Q: The target is a PRC-barrel domain-containing protein from Alphaproteobacteria: MTVTRSDYPESIENRLPVEETDRTISSDKVSGTSVYDAQDQKIGPIHCVMIDKYDGQVRYAVMSFGGFLGMGEQYHPLPWSVLRYDEKLGGYVVGIKKEALETGPSFGRDKMPAFDRAYGMGVYGHYGVPF

The starting nanobody, numbered sequentially along its chain, is: QVQLQESGGGLVQAGGSLRLSCAASGRTNDLLGVGWFRQAPGKEREFVAAIGWAFGRTKYVDSVKGRFTISRDNSKNTVYLEMNSLKPEDTAVYYCGAQDFERRGANGIDGMNYWGQGTQVTVSS

Predicted starting complex, target first:
Amino acid sequence: MTVTRSDYPESIENRLPVEETDRTISSDKVSGTSVYDAQDQKIGPIHCVMIDKYDGQVRYAVMSFGGFLGMGEQYHPLPWSVLRYDEKLGGYVVGIKKEALETGPSFGRDKMPAFDRAYGMGVYGHYGVPF
Amino acid sequence: QVQLQESGGGLVQAGGSLRLSCAASGRTNDLLGVGWFRQAPGKEREFVAAIGWAFGRTKYVDSVKGRFTISRDNSKNTVYLEMNSLKPEDTAVYYCGAQDFERRGANGIDGMNYWGQGTQVTVSS
Repeated sequence: MTVTRSDYPESIENRLPVEETDRTISSDKVSGTSVYDAQDQKIGPIHCVMIDKYDGQVRYAVMSFGGFLGMGEQYHPLPWSVLRYDEKLGGYVVGIKKEALETGPSFGRDKMPAFDRAYGMGVYGHYGVPF
Repeated sequence: QVQLQESGGGLVQAGGSLRLSCAASGRTNDLLGVGWFRQAPGKEREFVAAIGWAFGRTKYVDSVKGRFTISRDNSKNTVYLEMNSLKPEDTAVYYCGAQDFERRGANGIDGMNYWGQGTQVTVSS
């Protein structure tokens, strides 16, 4: 009998064997999925999604940006509708100019917004998409 | 995998100027940013300046603010450090370092995945 790490693999994290399909992605997998600009440059991963508690819609993809050499990590909530999945990149392409992303609503880890209606209207208004 | 190559070091008199270059090659689309660091004899390597890869935000150590400028040429994947009004205390080996998104969240020198070989800058009085 050979004892290897494969003898106990299924008990480590209890993850499902499939975390994405052609049309769907698990909540565990969407975090860490890369976001790219139109020139295929990675601009940050999705940190998490904010889902409406009552209708189940994804209201925001919260992209993380920064954290390089003490510049502080910033979180940028994006309306889901500004992202398009790209199979070749294995991640999302944002259809927004870098200037709009850089000047868009953001927050540091210590100053999370309440994500209330007024905030959401501000975010969606900035990116020019319906709330 | 990213490779970094510094150039532009040399000997210069106090008050003079140098421009350092850091050429990045390989999978540079995955970089979070590039920084310049320096190490004088008998001292620890210290942060000098940094530039974010996606948006070009910059940061400087206080001792070089107003004298050094970091910039990036996106077409060549090259980062520059323009060093003006050089002082003898700027004498060091200058290294470029890069962090990719796999190391995101790691701070300071320990967060760098990739390093160049260094280029000597010597400022005579």

A: All structures and shifts in binding here are computed predictions, not measurements.

Q: What happens with G33V/F55Q in the binder?

A: This design is predicted to be damaging, so the starting nanobody remains the incumbent. Binder G33, in CDR1, only grazes target F68, while F55, in CDR2, rests against target F65, K98, L101 and E102. The variant cannot be placed reliably, so its contacts are unknown. Polar glutamine may suit that largely greasy patch poorly, though valine could also contribute.

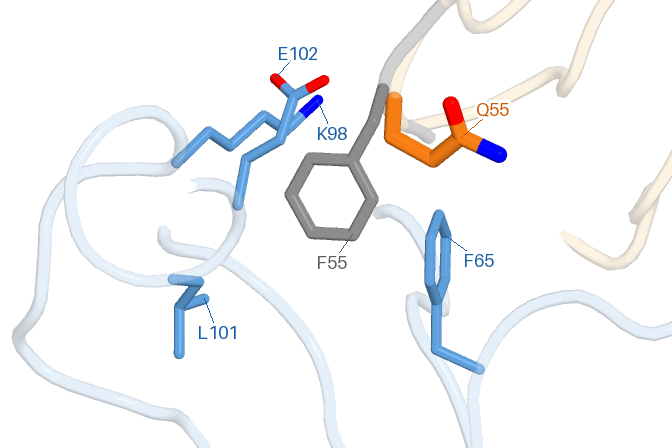
F55Q is overlaid on the incumbent's pose, with the old side chain gray, the new one orange and target F65, K98, L101 and E102 blue. These views use one predicted model apiece and draw its polar contacts as dashes; the text counts only contacts that most of the models share.

Q: How about F55N/F101D?

A: The pair is predicted to be damaging. In the incumbent, CDR3 residue F101 lies against target K42, G44 and P45. Both changes trade an aromatic ring for a small polar group, plausibly giving up buried surface, but there is no dependable bound model to confirm this.

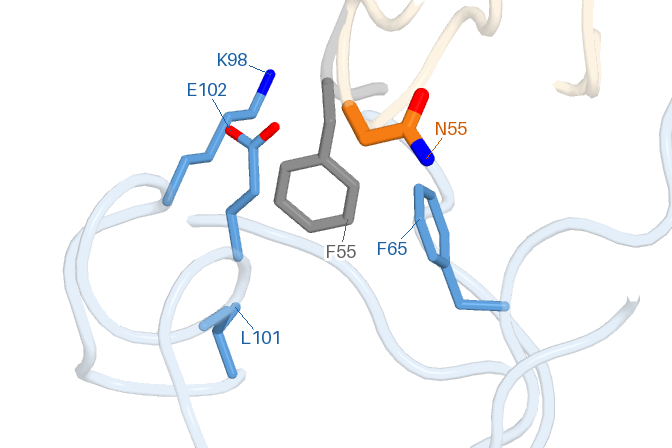
F55N is overlaid on the incumbent's pose beside target F65, K98, L101 and E102.

Q: And L32F/F55Y?

A: This too is predicted to be damaging. Binder L32, in CDR1, normally touches target F68, and the variant's placement is uncertain. Phenylalanine might crowd that contact, or tyrosine's hydroxyl might be costly to bury near target F65 and L101.

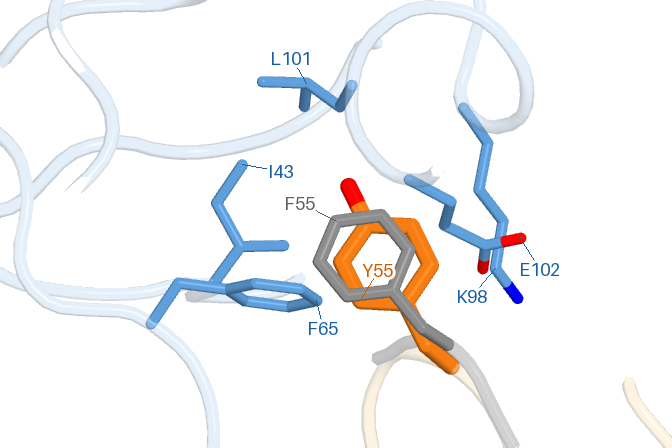
F55Y is shown with target I43, F65, K98, L101 and E102.

Q: What does G52M/G56S do?

A: It is predicted to be strongly advantageous, and this design becomes the incumbent. In CDR2, G52 only brushes target M71, whereas M52 nestles against target F65, G66, F68 and M71. Its flexible, nonpolar chain probably fills space that glycine leaves empty. Binder G56 has no lasting contact, but S56 makes a backbone hydrogen bond to target E102. Binder N29, F55 and K59 also gain contacts with target D40, I43 and G70, respectively. The benefit belongs to the pair, since neither change appears alone.

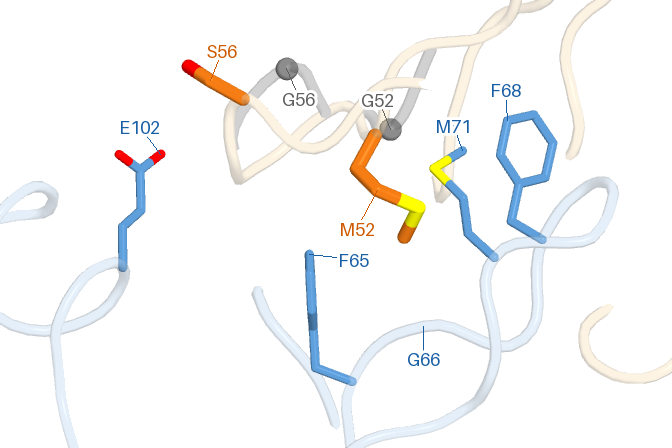
G52M/G56S is shown with target F65, G66, F68, M71 and E102.

Q: On that background, how does K59M/F101E fare?

A: The design is predicted to be damaging. In CDR2, K59 touches target G70 and M71, and methionine keeps only M71. Binder E101 exchanges the ring's packing against target K42, I43 and G44 for a salt bridge to K42. Binder Q99 and G105 gain hydrogen bonds to the target backbone, but N29 loses its hold on target D40, Q41 and K42. The new polar contacts apparently do not repay the losses.

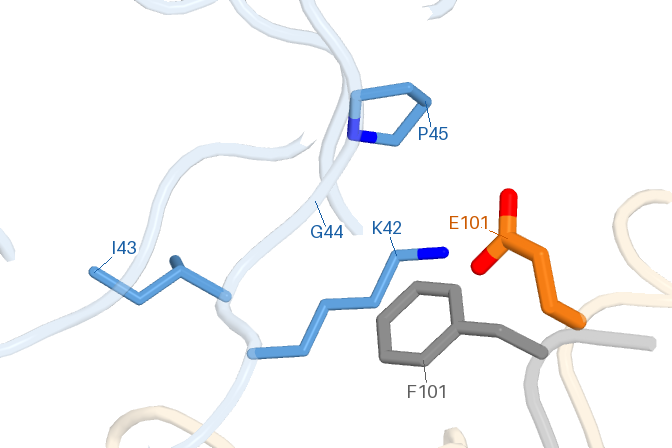
F101E is shown with target K42, I43, G44 and P45.

Q: What about I51L/F101L?

A: These changes are predicted to be severely damaging. Binder I51, in CDR2, has only glancing contact with target F68 and M71, and no trustworthy pose emerges for the variant. Leucine at binder position 101 may be a poor substitute for a flat ring lying along the target strand, or the change at 51 may disturb the support for CDR2.

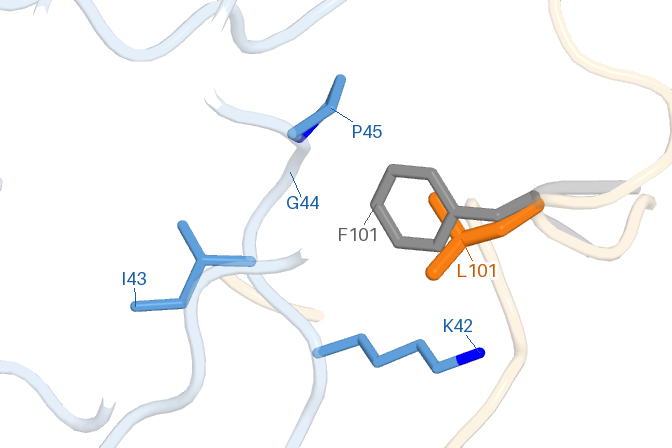
Binder F101L is shown with target K42, I43, G44 and P45.

Q: How does N29S/G108W compare?

A: It is predicted to be damaging. In CDR1, S29 retains the main-chain hydrogen bond with target K42 and makes a backbone bond to Q41, but lacks asparagine's packing against target D40 and Q41. In CDR3, W108 leans on target L69, which glycine hardly reaches, while binder R104 loses its hydrogen bond to target S64. The added hydrophobic contact seems insufficient to compensate.

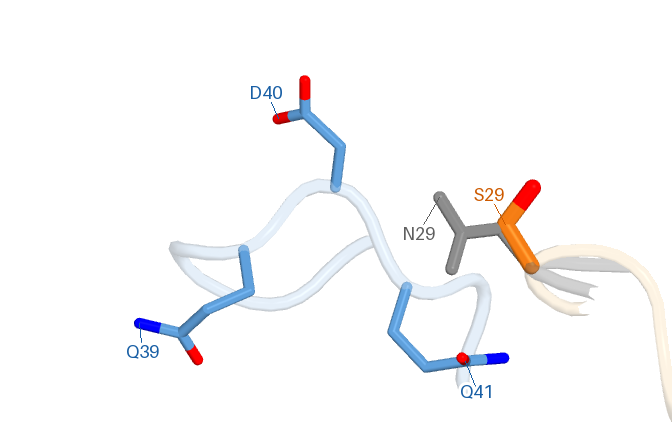
N29S is shown with target Q39, D40 and Q41.

Q: What comes of R57P/G105Q?

A: The pair is predicted to be tolerated, with essentially unchanged binding, so the incumbent stays. In CDR2, R57 contacts target F65 and M71 and hydrogen-bonds to the G72 backbone, while proline keeps only F65. In CDR3, G105 skims target G67 and Q105 finds no stable partner. Binder N29 also loses target D40. The contacts do not explain why these losses cost so little.

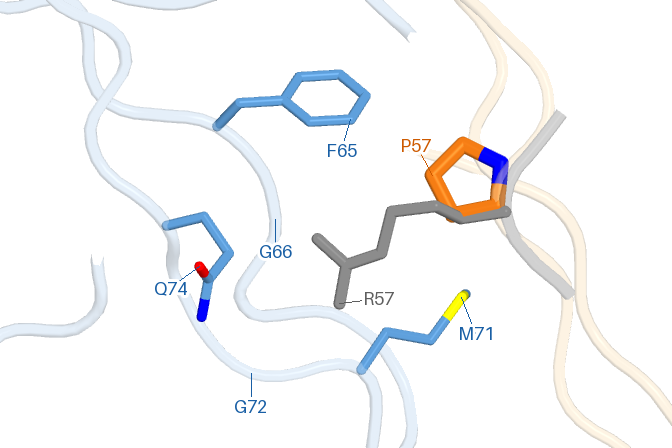
R57P is shown with target F65, G66, M71, G72 and Q74.

Q: And I51V/F55S?

A: This design is predicted to be strongly damaging. Serine is too small and polar to replace the ring of binder F55 among target I43, F65 and L101, a likely cause, although shortening I51 may matter too. The variant has no reliable bound arrangement to inspect.

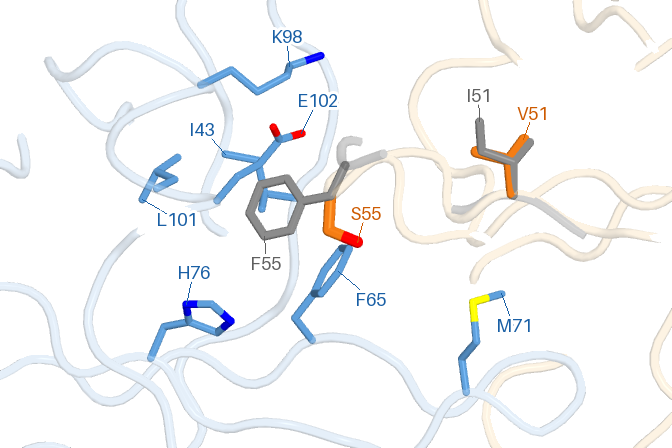
I51V/F55S is overlaid on the incumbent's pose near target I43, F65, M71, H76, K98, L101 and E102.

Q: What is the effect of G33A/S56R?

A: The predicted effect is damaging. Binder A33 meets target F68 more fully than glycine does, and R56 keeps the backbone bond to target E102 while adding packing there. Elsewhere, binder K59 shifts from target G70 to L69, and CDR3 gains contacts with target G66 and G67. However, binder L32 loses target F68 and framework F37 loses target L69, which suggests that disturbing this hydrophobic seat outweighs the additions.

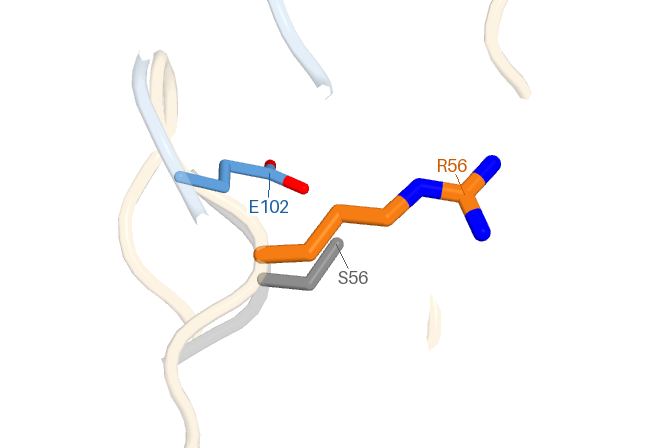
S56R is shown with target E102.

Q: How does A106E/N107D turn out?

A: It is predicted to be advantageous, and both changes join the incumbent. Neither CDR3 position holds a steady contact with the target before or after, so direct contacts offer no explanation. The added negative charge might influence loop shape or longer-range electrostatics.

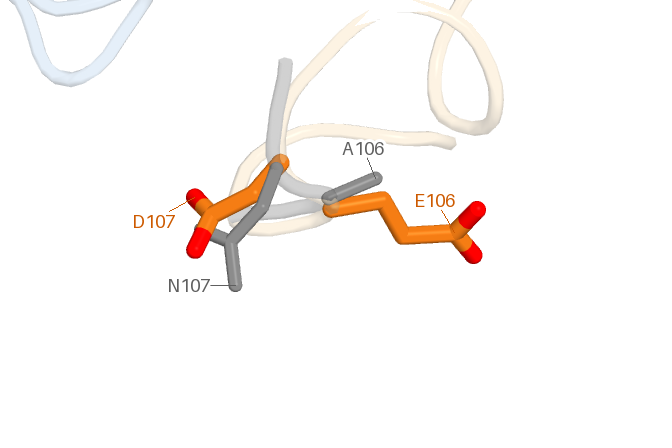
A106E/N107D is shown with no target residue near enough to draw.

Q: What about N29L/V34M?

A: This CDR1 pair is predicted to be damaging. Binder L29 preserves the backbone bonds to target Q41 and K42 and still rests on Q41, but loses D40. Binder position 34 scarcely meets target F68 with either side chain. Asparagine may fit this polar target loop better, or the larger methionine may disturb the nanobody's own packing.

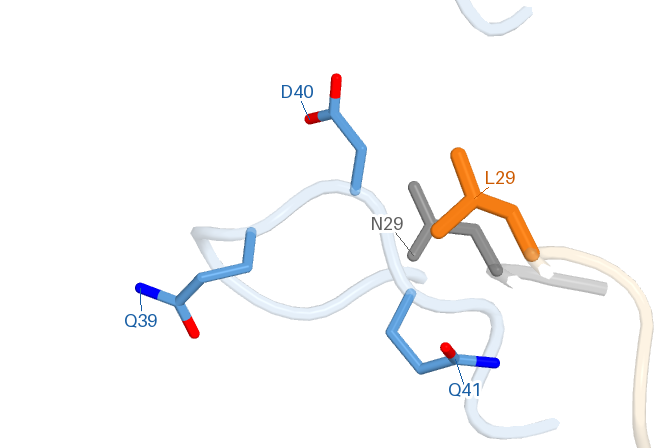
N29L is shown with target Q39, D40 and Q41.

Q: What happens with F55K/R104L?

A: The combination is predicted to be severely damaging. In the incumbent's CDR3, R104 lies against target P45, hydrogen-bonds to S64 and the G66 backbone, and forms a salt bridge with E73. Leucine cannot supply those polar interactions, and lysine at binder position 55 would bring charge to a greasy patch. Either could be responsible, as the variant's pose is unresolved.

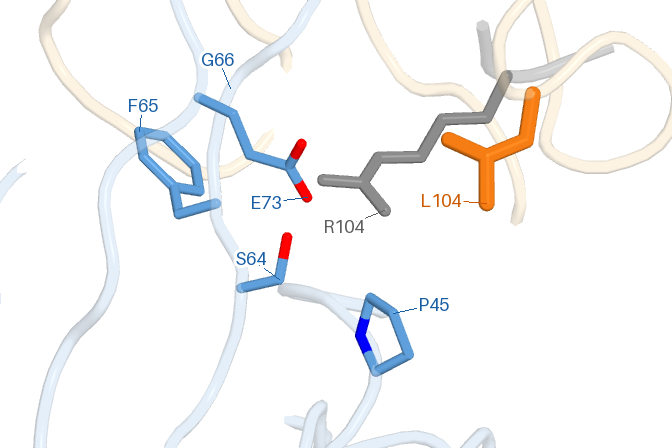
R104L is overlaid on the incumbent's pose beside target P45, S64, F65, G66 and E73.

Q: And F55H/F101G?

A: It is also predicted to be severely damaging. Histidine makes binder position 55 more polar, while glycine removes the ring covering target K42, I43 and G44. Both packing sites probably suffer, though no convincing complex is available to show how.

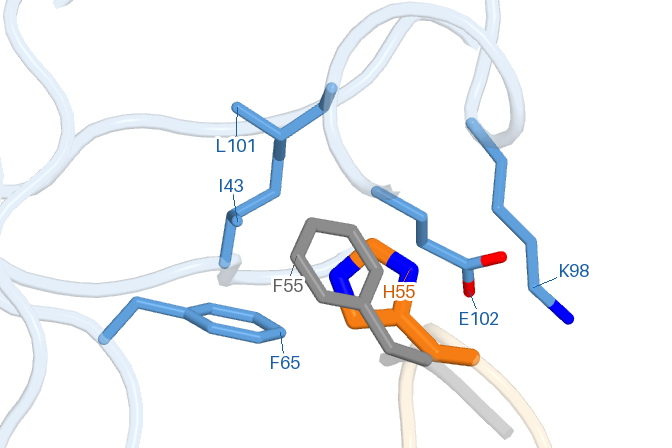
F55H is shown with target I43, F65, K98, L101 and E102.

Q: How does M52I/F55L fare?

A: This design is predicted to be tolerated, about level with the incumbent, and is not carried forward. Binder I52 keeps methionine's contacts with target F65, F68 and M71 but drops G66. Binder L55 retains target F65, L101 and E102, exchanging I43 for K98. Position 55 therefore appears to need hydrophobic character more than an aromatic ring.

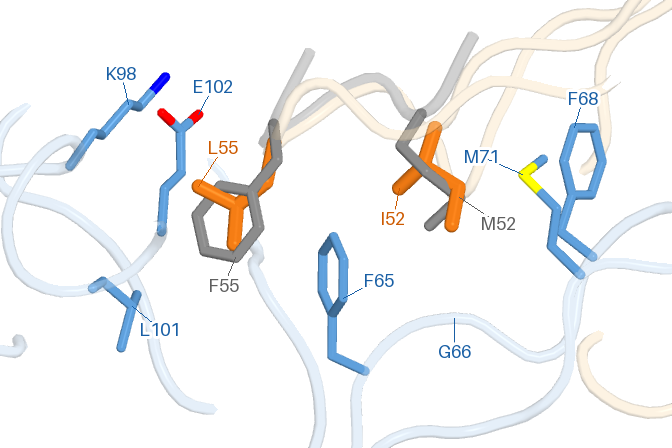
M52I/F55L is shown with target F65, G66, F68, M71, K98, L101 and E102.

Q: What does F55M/R104Y do?

A: The pair is predicted to be advantageous and gives a new incumbent. Binder M55, like leucine, keeps target F65, L101 and E102 and trades I43 for K98. Binder Y104 stays against target P45 and hydrogen-bonds to E73, giving up arginine's salt bridge and its bonds to S64 and G66. Binder R57 gains a hydrogen bond to the target F65 backbone. Methionine may mould to the patch while tyrosine combines packing with a polar tip, but their contributions cannot be separated.

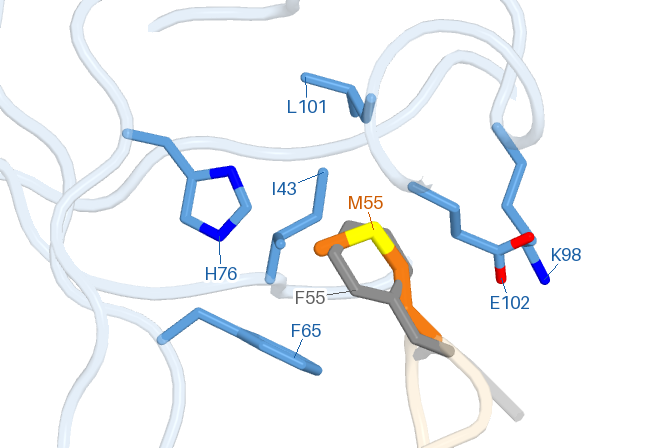
F55M is shown with target I43, F65, H76, K98, L101 and E102.

Q: Which design is best overall?

A: The one carrying G52M/F55M/G56S/R104Y/A106E/N107D is predicted to bind far better than the start, with a confidently modelled interface. Its sequence is: QVQLQESGGGLVQAGGSLRLSCAASGRTNDLLGVGWFRQAPGKEREFVAAIMWAMSRTKYVDSVKGRFTISRDNSKNTVYLEMNSLKPEDTAVYYCGAQDFERYGEDGIDGMNYWGQGTQVTVSS

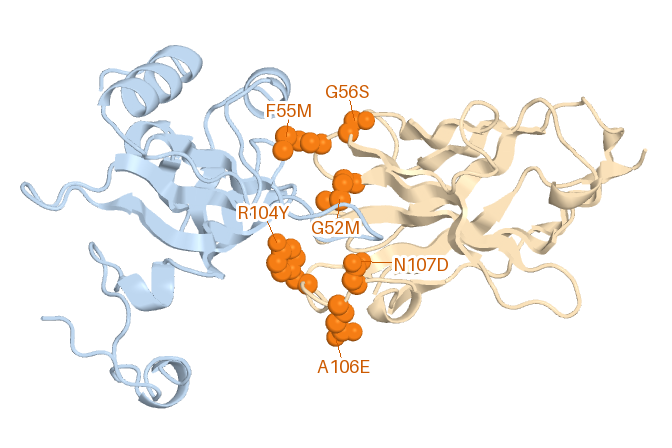
The whole final complex shows the target in pale blue and the binder in pale orange, with side chains that differ from the start as orange spheres.

Q: What does this target want from a binder?

A: The predictions favor hydrophobic cover for target F65, F68, L69 and M71. Binder L32, F37, F47, A50 and M112 cradle F68 and L69, and methionine or isoleucine at binder position 52 extends that surface. At binder position 55, they favor a sizeable nonpolar residue, whether methionine, leucine or phenylalanine, facing target F65 and L101.

Around that core, they favor keeping binder N29 against target D40 to K42, binder D30 in a salt bridge with K42, and binder F101 along target K42 to G44. Binder position 104 suits tyrosine or arginine, which touch target P45 while offering E73 a polar partner. Binder S56 adds a backbone bond to target E102, and the acidic pair at binder positions 106 and 107 is favored without steady contact.

The predictions argue against polar or charged residues at binder position 55, replacing N29 or F101, and enlarging G33. Because the changes always come in pairs, these preferences are inferred from recurring patterns rather than isolated effects.